Interviewer: The starting design is a nanobody against a YCII-related domain-containing protein from Cystobacterineae.

The target sequence is: MPSSLFFARLVPNRPDFPLSMTADEQATMRAHGEFLQGQFAAGTLVVAGPVLDPAGVFGMAVFEAESLDEVHRLLERDPARAVGRYEVASMGPSIVRPARPAGS

The nanobody sequence is: EVQLVESGGGLVQPGGSLTLSCAASGSTSSILLTAWYRQAPGKKRELVAGINKEGLTDYMDSVKGRFTISRDNAKNSVYLQMNSLRAEDTAVYYCAAVALLNALTPELIGYWGQGTLVTVSS

This is the structural model for those sequences.
């Protein structure tokens, strides 16, 4: 079945979030990292990381899925929902670098 | 660990200028973004300007054209040049940095300086 790419933006619930994280929020972000690593290993996450916008840091990810609804269902399991909200959109045709082979 | 120390605050007349400095020490290579915040008495702290490790900058609307944020990597310092100062700019100014928690994970952590007072008064 064909799959598509979807852009996801994780916007913190407050603009100073990385600067003012509580210990519980730090643990949530660690669990969020583990969630993303699992999606990467499963082949559903293409790339993720913080975007260092000087107006406010936010998270980004690109997922491969069969539908937007599938991405929304997947993200319901992301612990980061406790500290931010996701904005998700379909991507058009994309250029993606192949993974580099180990020891070419 | 990162430590941030602000300096350069003081008393200035309206229309005057000040340069604030934020000197970083410790694990400074872990810093991804530095920002200036300010807090006037009885008001919430607000973002004034930011600069990321690539040099991209942003400013709050009321300071655009008057304030300039810049970085000197050799001195591990970030500066806020404040021109055409107004009474409404009176506040304690804080330097803040977003950094990697450690080199092995993409976890972020924040650091704050102690603040430096800027008073704009005739």
């Amino acid at each position: 079945m064909p799959s598509s790419l979807f852009f996801a933006r994780l916007v913190p619930n407050r603009p100073d979030f990385p600067l003012s994280m509580t210990a519980d929020e730090q643990a949530t972000m660690r669990a969020h990292g583990e969630f993303l690593q699992g999606q990467f290993a499963a082949g559903t996450l293409v790339v993720a990381g913080p975007v260092l916008d000087p107006a406010g840091v936010f998270g980004m990810a690109v997922f491969e899925a069969e539908s937007l609804d599938e991405v929304h269902r997947l993200l319901e399991r992301d612990p980061a929902r406790a500290v931010g909200r996701y904005e998700v959109a379909s991507m058009g045709p994309s250029i993606v670098r192949p993974a580099r082979p180990a020891g070419s | 660990e990162v430590q941030l120390v602000e300096s350069g605050g003081g008393l200035v007349q309206p229309g005057g200028s000040l340069t604030l400095s934020c000197a970083a020490s410790g694990s400074t290579s872990s810093i991804l973004l530095t920002a200036w915040y300010r807090q006037a008495p009885g008001k919430k702290r607000e973002l004034v300007a930011g600069i990321n490790k690539e040099g991209l900058t942003d400013y709050m609307d009321s300071v655009k054209g008057r304030f300039t944020i810049s970085r000197d990597n050799a001195k591990n310092s970030v500066y806020l040049q404040m021109n055409s100062l107004r009474a409404e700019d009176t506040a304690v100014y804080y330097c803040a940095a977003v950094a990697l928690l450690n080199a092995l994970t993409p976890e972020l952590i924040g650091y704050w300086g102690q603040g430096t007072l800027v008073t704009v008064s005739s």

How does it sit?

Designer: Every structure and verdict on binding here comes from computation, not experiment. Numbering is sequential along each chain, with no antibody scheme. The binder's CDR1 and CDR2 loops gather around a target loop bearing L52, P54 and A55. Its CDR3 and framework residues Y37 and W112 surround the target's helical P18 and L19. CDR3 also reaches target P50 and forms a salt bridge with target R30.

Interviewer: The first round is G to W at position 50, where the binder's CDR2 glycine grazes target P54. What happens?

Designer: It is computed to be strongly unfavorable, with no reliable placement of the binder. Tryptophan probably needs more room than the target loop leaves.

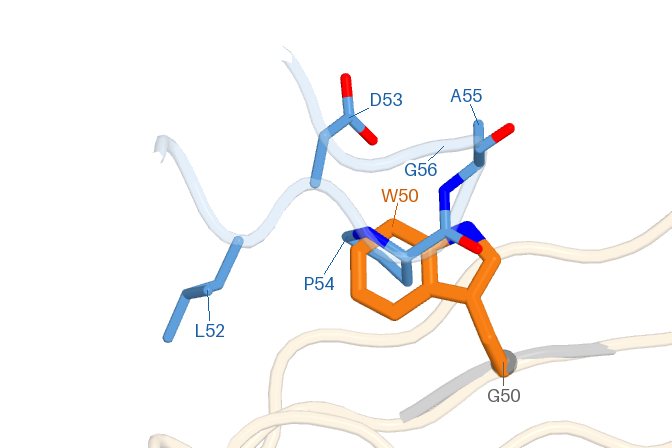
G to W at position 50, overlaid on the earlier pose, with the old residue gray, the new orange and target L52 through G56 blue. Only one of the repeated predictions is pictured each time, with dashes for its possible hydrogen bonds; the text goes by what most predictions agree on, which may be fewer bonds.

Interviewer: And G to A at position 50, beside the same proline?

Designer: That is computed to be favorable and becomes the working design. A50 rests against target P54, though binder L47 loses contact with target A55. A methyl group seems to fill a small gap.

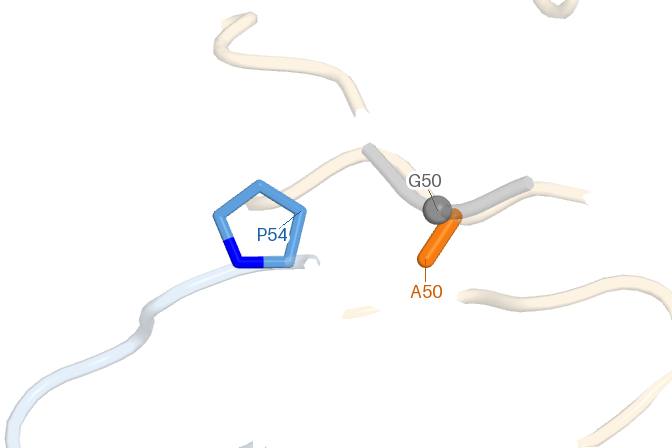
G to A at position 50, beside target P54.

Interviewer: Next come N to M at position 52 and G to S at position 110. Binder N52 touches target L52 and hydrogen-bonds to its backbone, while binder G110 bonds backbone to backbone with target P18.

Designer: Together they are computed to be strongly unfavorable, leaving the pose uncertain. Methionine cannot reproduce asparagine's hydrogen bond, but either substitution could be responsible.

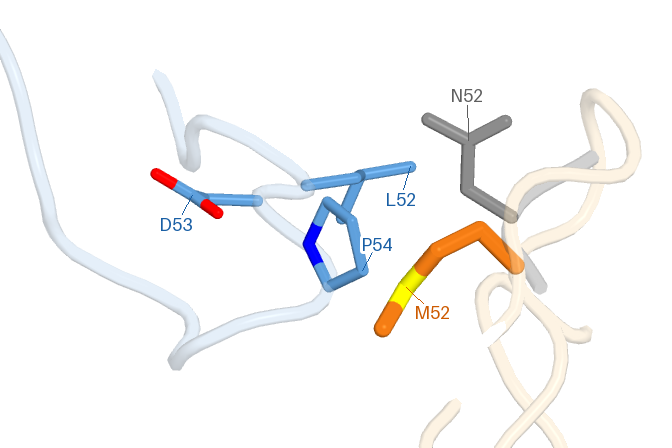
N to M at position 52, with target L52, D53 and P54.

Interviewer: What about N to D at position 52 alone, at that same backbone contact?

Designer: It is computed to be very unfavorable, and no dependable pose emerges. Aspartate has a similar shape but lacks the amide's hydrogen-bond donor, and its charge may be unwelcome near target D53.

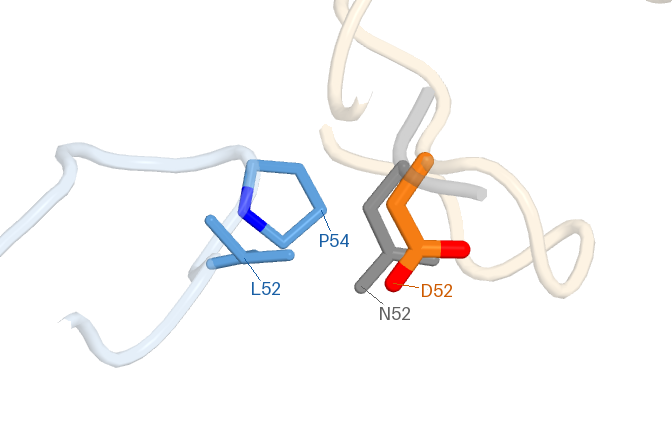
N to D at position 52, with target L52 and P54.

Interviewer: How do L to F at position 33 and L to N at position 56 fare? Both binder leucines lie against target P54.

Designer: The pair is computed to be highly unfavorable, with no clear docking arrangement. Added bulk at one site or polarity at the other could spoil the nonpolar fit around the proline.

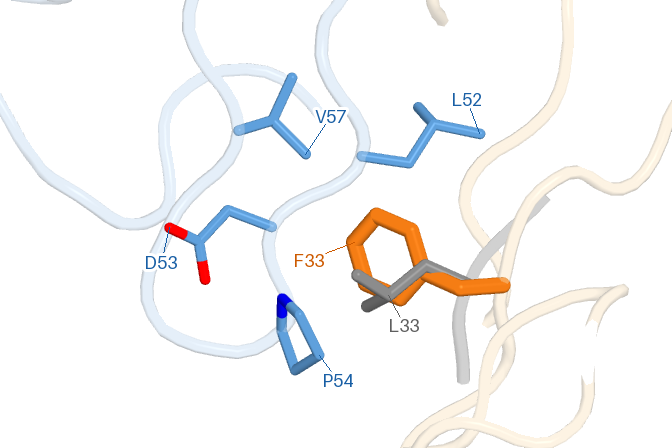
L to F at position 33, with target L52, D53, P54 and V57.

Interviewer: In CDR3, take L to R at position 101 with I to S at position 109. L101 has no consistent contact, and I109 brushes target P18 and M21.

Designer: This round is computed to be favorable, so both join the working design. S109 still brushes target P18, R101 sits near the similarly charged target R30, and binder E107 loses its packing against that arginine. These contacts don't explain the gain, and neither substitution can be credited alone.

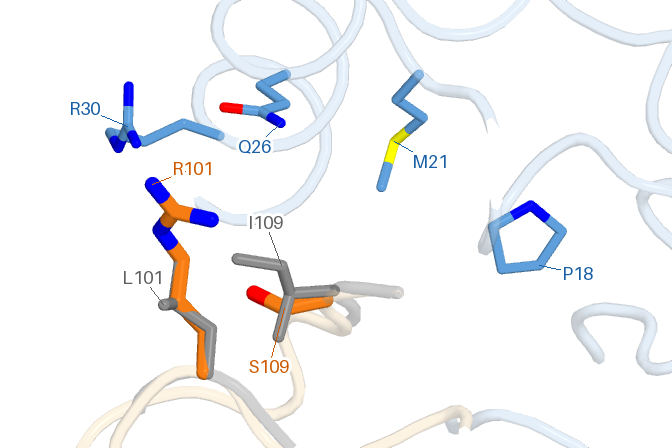
L to R at position 101 and I to S at position 109, with target P18, M21, Q26 and R30.

Interviewer: Now N to V at position 52 and L to Y at position 108. The asparagine bonds to target L52's backbone, and the CDR3 leucine meets target P50.

Designer: They are computed to be unfavorable. V52 touches target L52 and P54, Y108 touches target P18 and P50, and binder E107 regains its packing on target R30. However, the asparagine's hydrogen bond disappears, as does binder K53's contact with target L52. Those losses may outweigh the added packing.

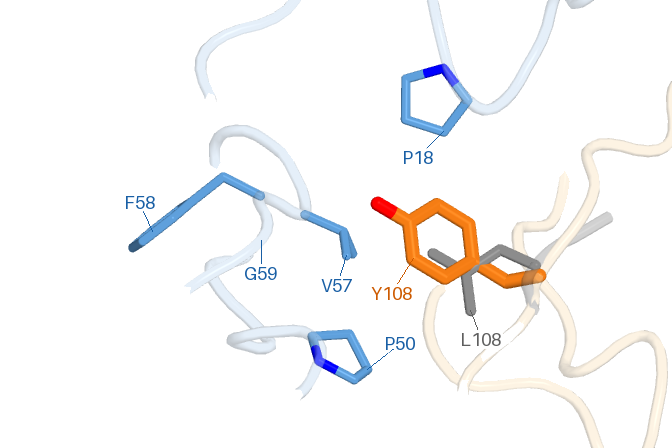
L to Y at position 108, with target residues including P18 and P50.

Interviewer: What of L to G at position 32 with L to N at position 33? These CDR1 leucines cover target L52 and P54, respectively.

Designer: The combination is computed to be strongly unfavorable, and the binder has no settled position. Stripping nonpolar surface from CDR1 probably leaves the target loop poorly supported.

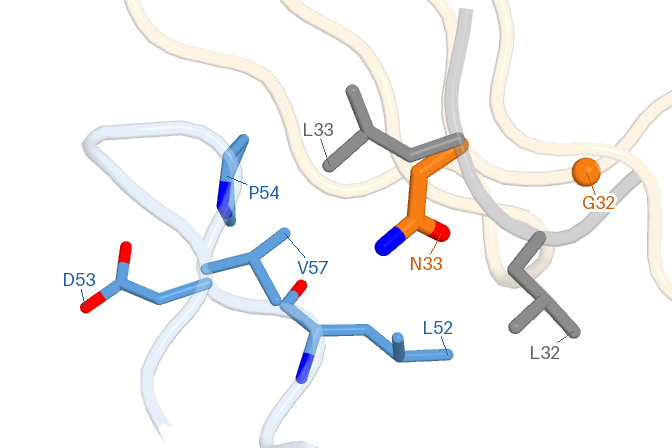
L to G at position 32 and L to N at position 33, overlaid on the earlier pose, with target L52, D53, P54 and V57.

Interviewer: N to D at position 52 returns, now alongside R101 and S109. The asparagine still bonds to target L52's backbone.

Designer: Again it is computed to be very unfavorable. D52 only skims target L52, and binder K53 loses its contact there, although binder L104 gains a backbone hydrogen bond to target Q37. This also suggests that the amide matters.

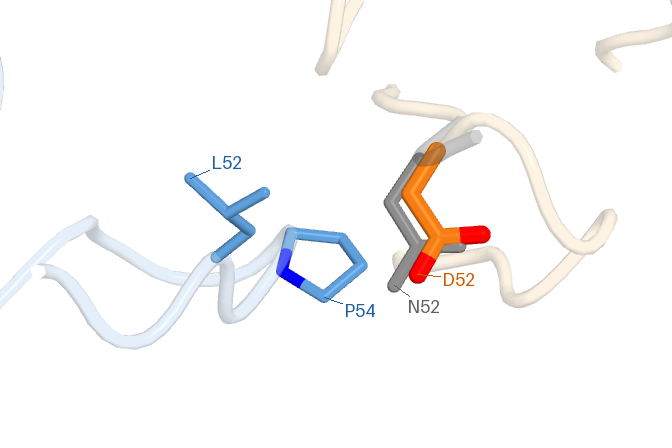
N to D at position 52, beside target L52 and P54.

Interviewer: What does A to W at position 50 do, where alanine rests on target P54?

Designer: It is computed to be strongly unfavorable, without a trustworthy pose. The space apparently accommodates a methyl group but not an indole ring.

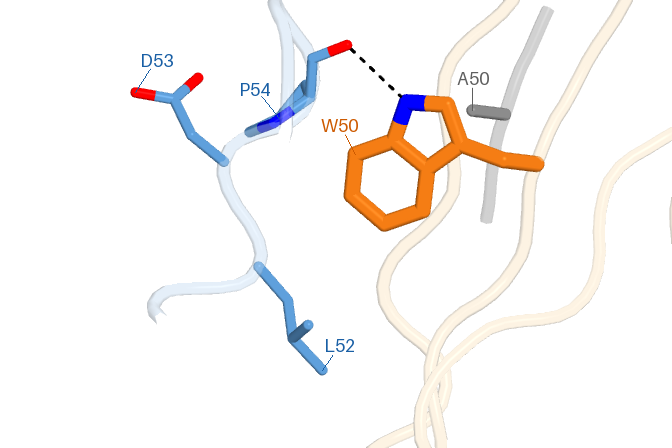
A to W at position 50, with target L52, D53 and P54.

Interviewer: And A to W at position 97? This CDR3 alanine lightly touches target L19.

Designer: That is computed to be highly unfavorable, and the complex is poorly defined. Light contact need not mean spare room: tryptophan may disturb the base of CDR3.

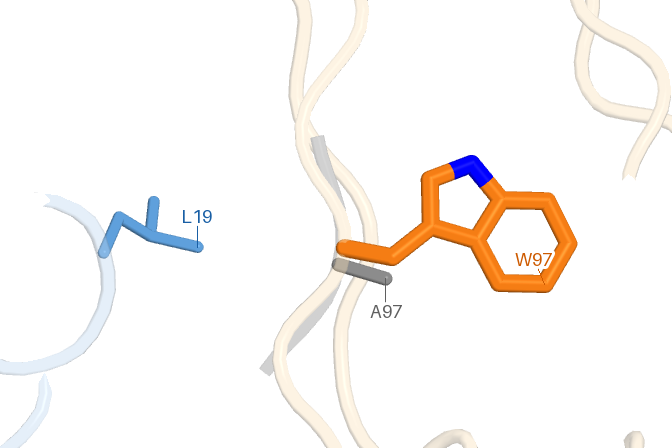
A to W at position 97, near target L19.

Interviewer: Next door is A to I at position 96, whose alanine sits against target L19.

Designer: The substitution is computed to be very unfavorable, with no reliable pose. Isoleucine matches leucine's nonpolar chemistry, but its branched side chain probably crowds the space that target L19 occupies.

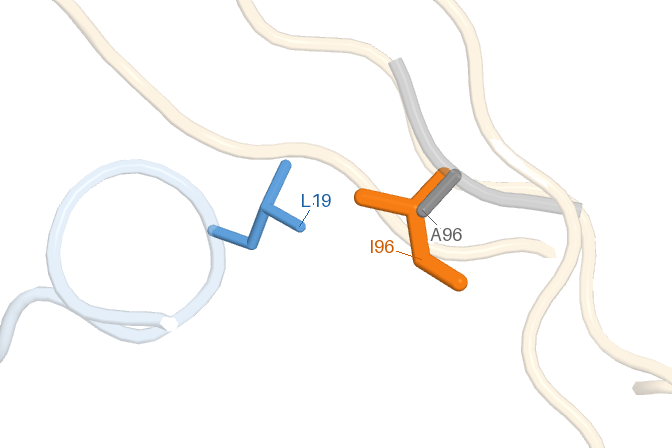
A to I at position 96, beside target L19.

Interviewer: How about L to F at position 32, where the binder's leucine meets target L52?

Designer: It is computed to be strongly unfavorable, and the docking becomes uncertain. Being hydrophobic seems insufficient here, since a flat, larger ring may not fit where leucine does.

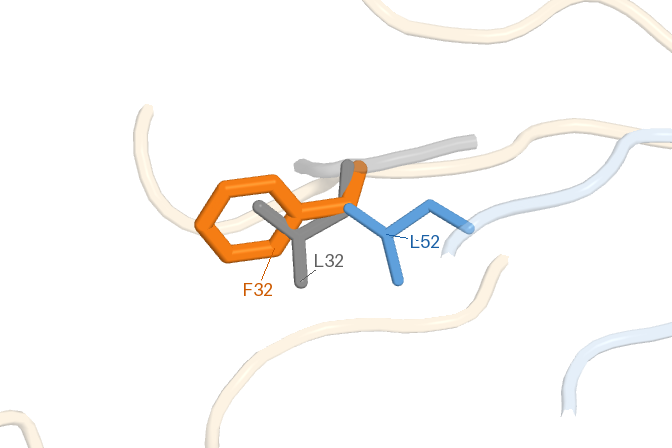
L to F at position 32, beside target L52.

Interviewer: Then comes P to G at position 106, in CDR3. The proline grazes target P50.

Designer: This is computed to be strongly favorable and enters the working design. G106 makes no consistent contact itself, but its neighbors gain some. Binder L104's backbone hydrogen-bonds to target Q37, binder T105 settles against target G33, and binder E107 hydrogen-bonds to target Q26. Proline restricts backbone angles, so glycine probably frees the loop to lie along this helical surface.

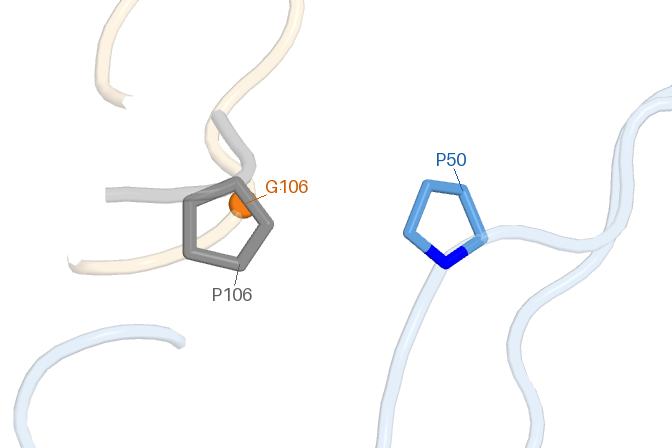
P to G at position 106, with target P50.

Interviewer: What follows from D to W at position 58 and A to L at position 96? The CDR2 aspartate contacts target P54 and A55, and the alanine contacts target L19.

Designer: Together they are computed to be highly unfavorable, giving no convincing placement. Crowding at position 96 would agree with the isoleucine round, though the tryptophan could also interfere.

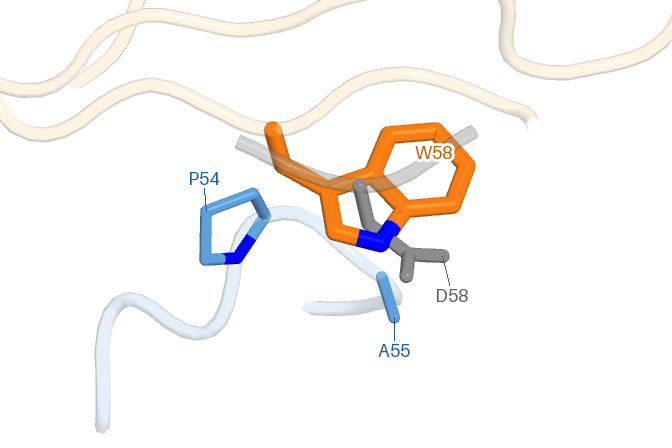
D to W at position 58, with target P54 and A55.

Interviewer: And T to W at position 57, where the CDR2 threonine just reaches target P54?

Designer: It is computed to be unfavorable. W57 still only skims the proline, while binder D58 loses contact with target A55. The ring may unsettle its neighbor without adding useful packing.

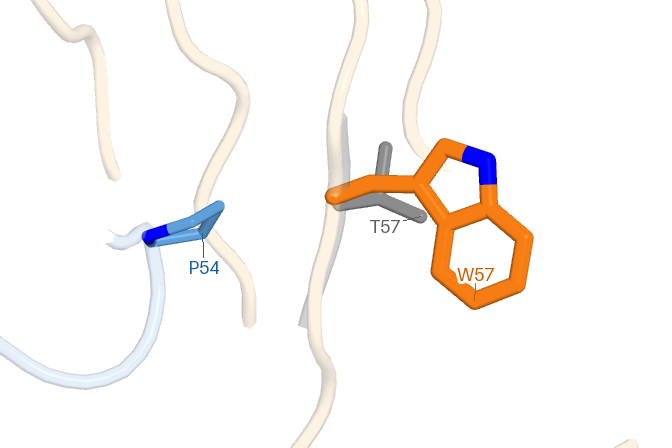
T to W at position 57, near target P54.

Interviewer: Consider L to S at position 33 with E to G at position 107. L33 now brushes target L52, D53, P54 and V57. E107 hydrogen-bonds to target Q26 and lies against target R30, forming the salt bridge.

Designer: The round is computed to be strongly unfavorable, with the pose unresolved. Glycine removes the charged side chain and serine reduces nonpolar cover, so either might account for it.

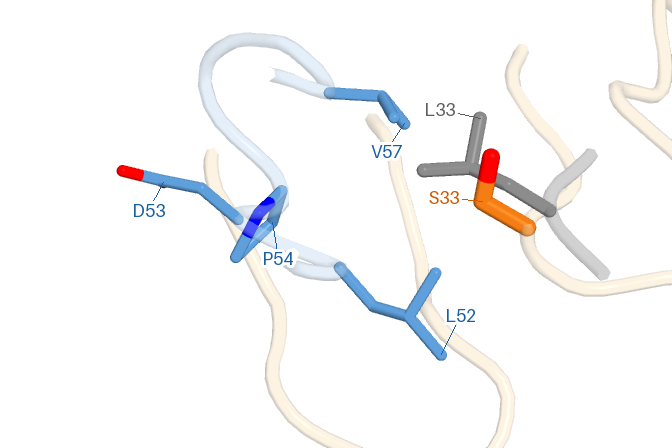
L to S at position 33, with target L52, D53, P54 and V57.

Interviewer: What about K to F at position 53? That CDR2 lysine leans on target L52.

Designer: It is computed to be unfavorable. F53 keeps the contact, but binder N52 no longer nestles against that leucine. A rigid ring may share the space less readily than lysine's flexible chain.

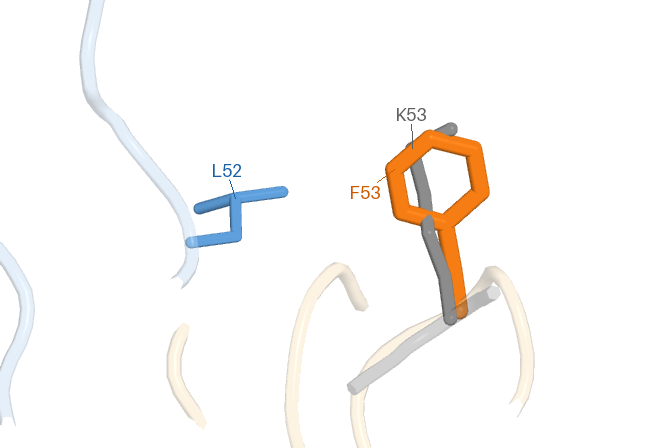
K to F at position 53, beside target L52.

Interviewer: And S to L at position 109, where serine lightly touches target P18 and Q26?

Designer: That is computed to be unfavorable. L109 merely brushes target P18, M21 and Q26, while binder E107 and the backbone of binder L108 lose their hydrogen bonds to Q26. The larger side chain probably nudges CDR3 out of alignment.

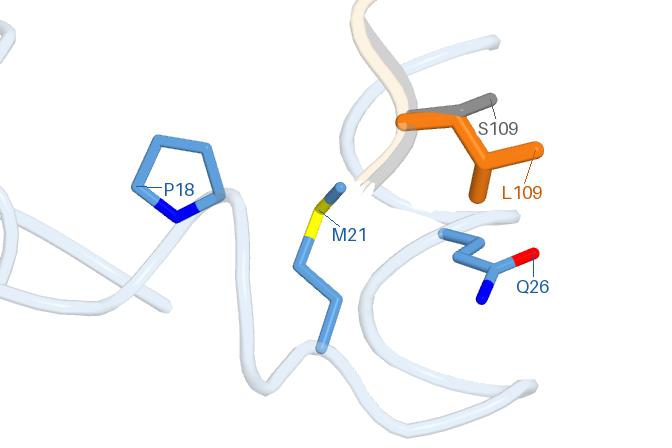
S to L at position 109, with target P18, M21 and Q26.

Interviewer: Which design comes out best overall?

Designer: The working design carrying G to A at position 50, L to R at position 101, P to G at position 106 and I to S at position 109. Against the start, it is computed to be strongly favorable, with a confidently predicted interface.

Its sequence is: EVQLVESGGGLVQPGGSLTLSCAASGSTSSILLTAWYRQAPGKKRELVAAINKEGLTDYMDSVKGRFTISRDNAKNSVYLQMNSLRAEDTAVYYCAAVALRNALTGELSGYWGQGTLVTVSS

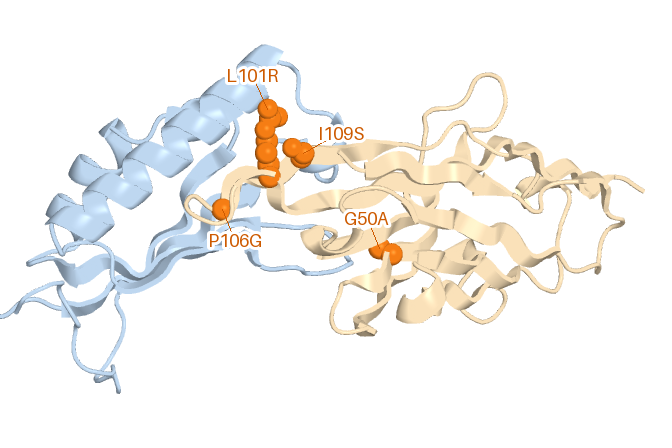
The final complex, with the target pale blue, the binder pale orange and side chains that differ from the start as orange spheres.

Interviewer: So what does this target want from a binder?

Designer: Around target L52 and P54, the predictions favor closely fitted nonpolar side chains, with leucines at binder positions 32, 33 and 56 and alanine at 50. They also favor binder N52 for its hydrogen bond to the target backbone, with K53 and D58 alongside. At target P18 and L19, they favor small alanines at binder positions 96 and 97, while Y37, V98, W112 and the G110 backbone supply the surrounding contacts.

Along the target's Q26 to Q37 stretch, the favored CDR3 has flexible G106, small S109 and acidic E107 facing target R30, with binder L108 reaching target P50. Support is weaker for binder positions 33, 56, 58, 101, 107, 108 and 110, which change only in pairs, and Y37, V98 and W112 are never varied.

The predictions argue against replacing the amide at binder position 52, stripping the CDR1 leucines, enlarging positions 96, 97 or 109, or putting bulky aromatic rings against the target loop.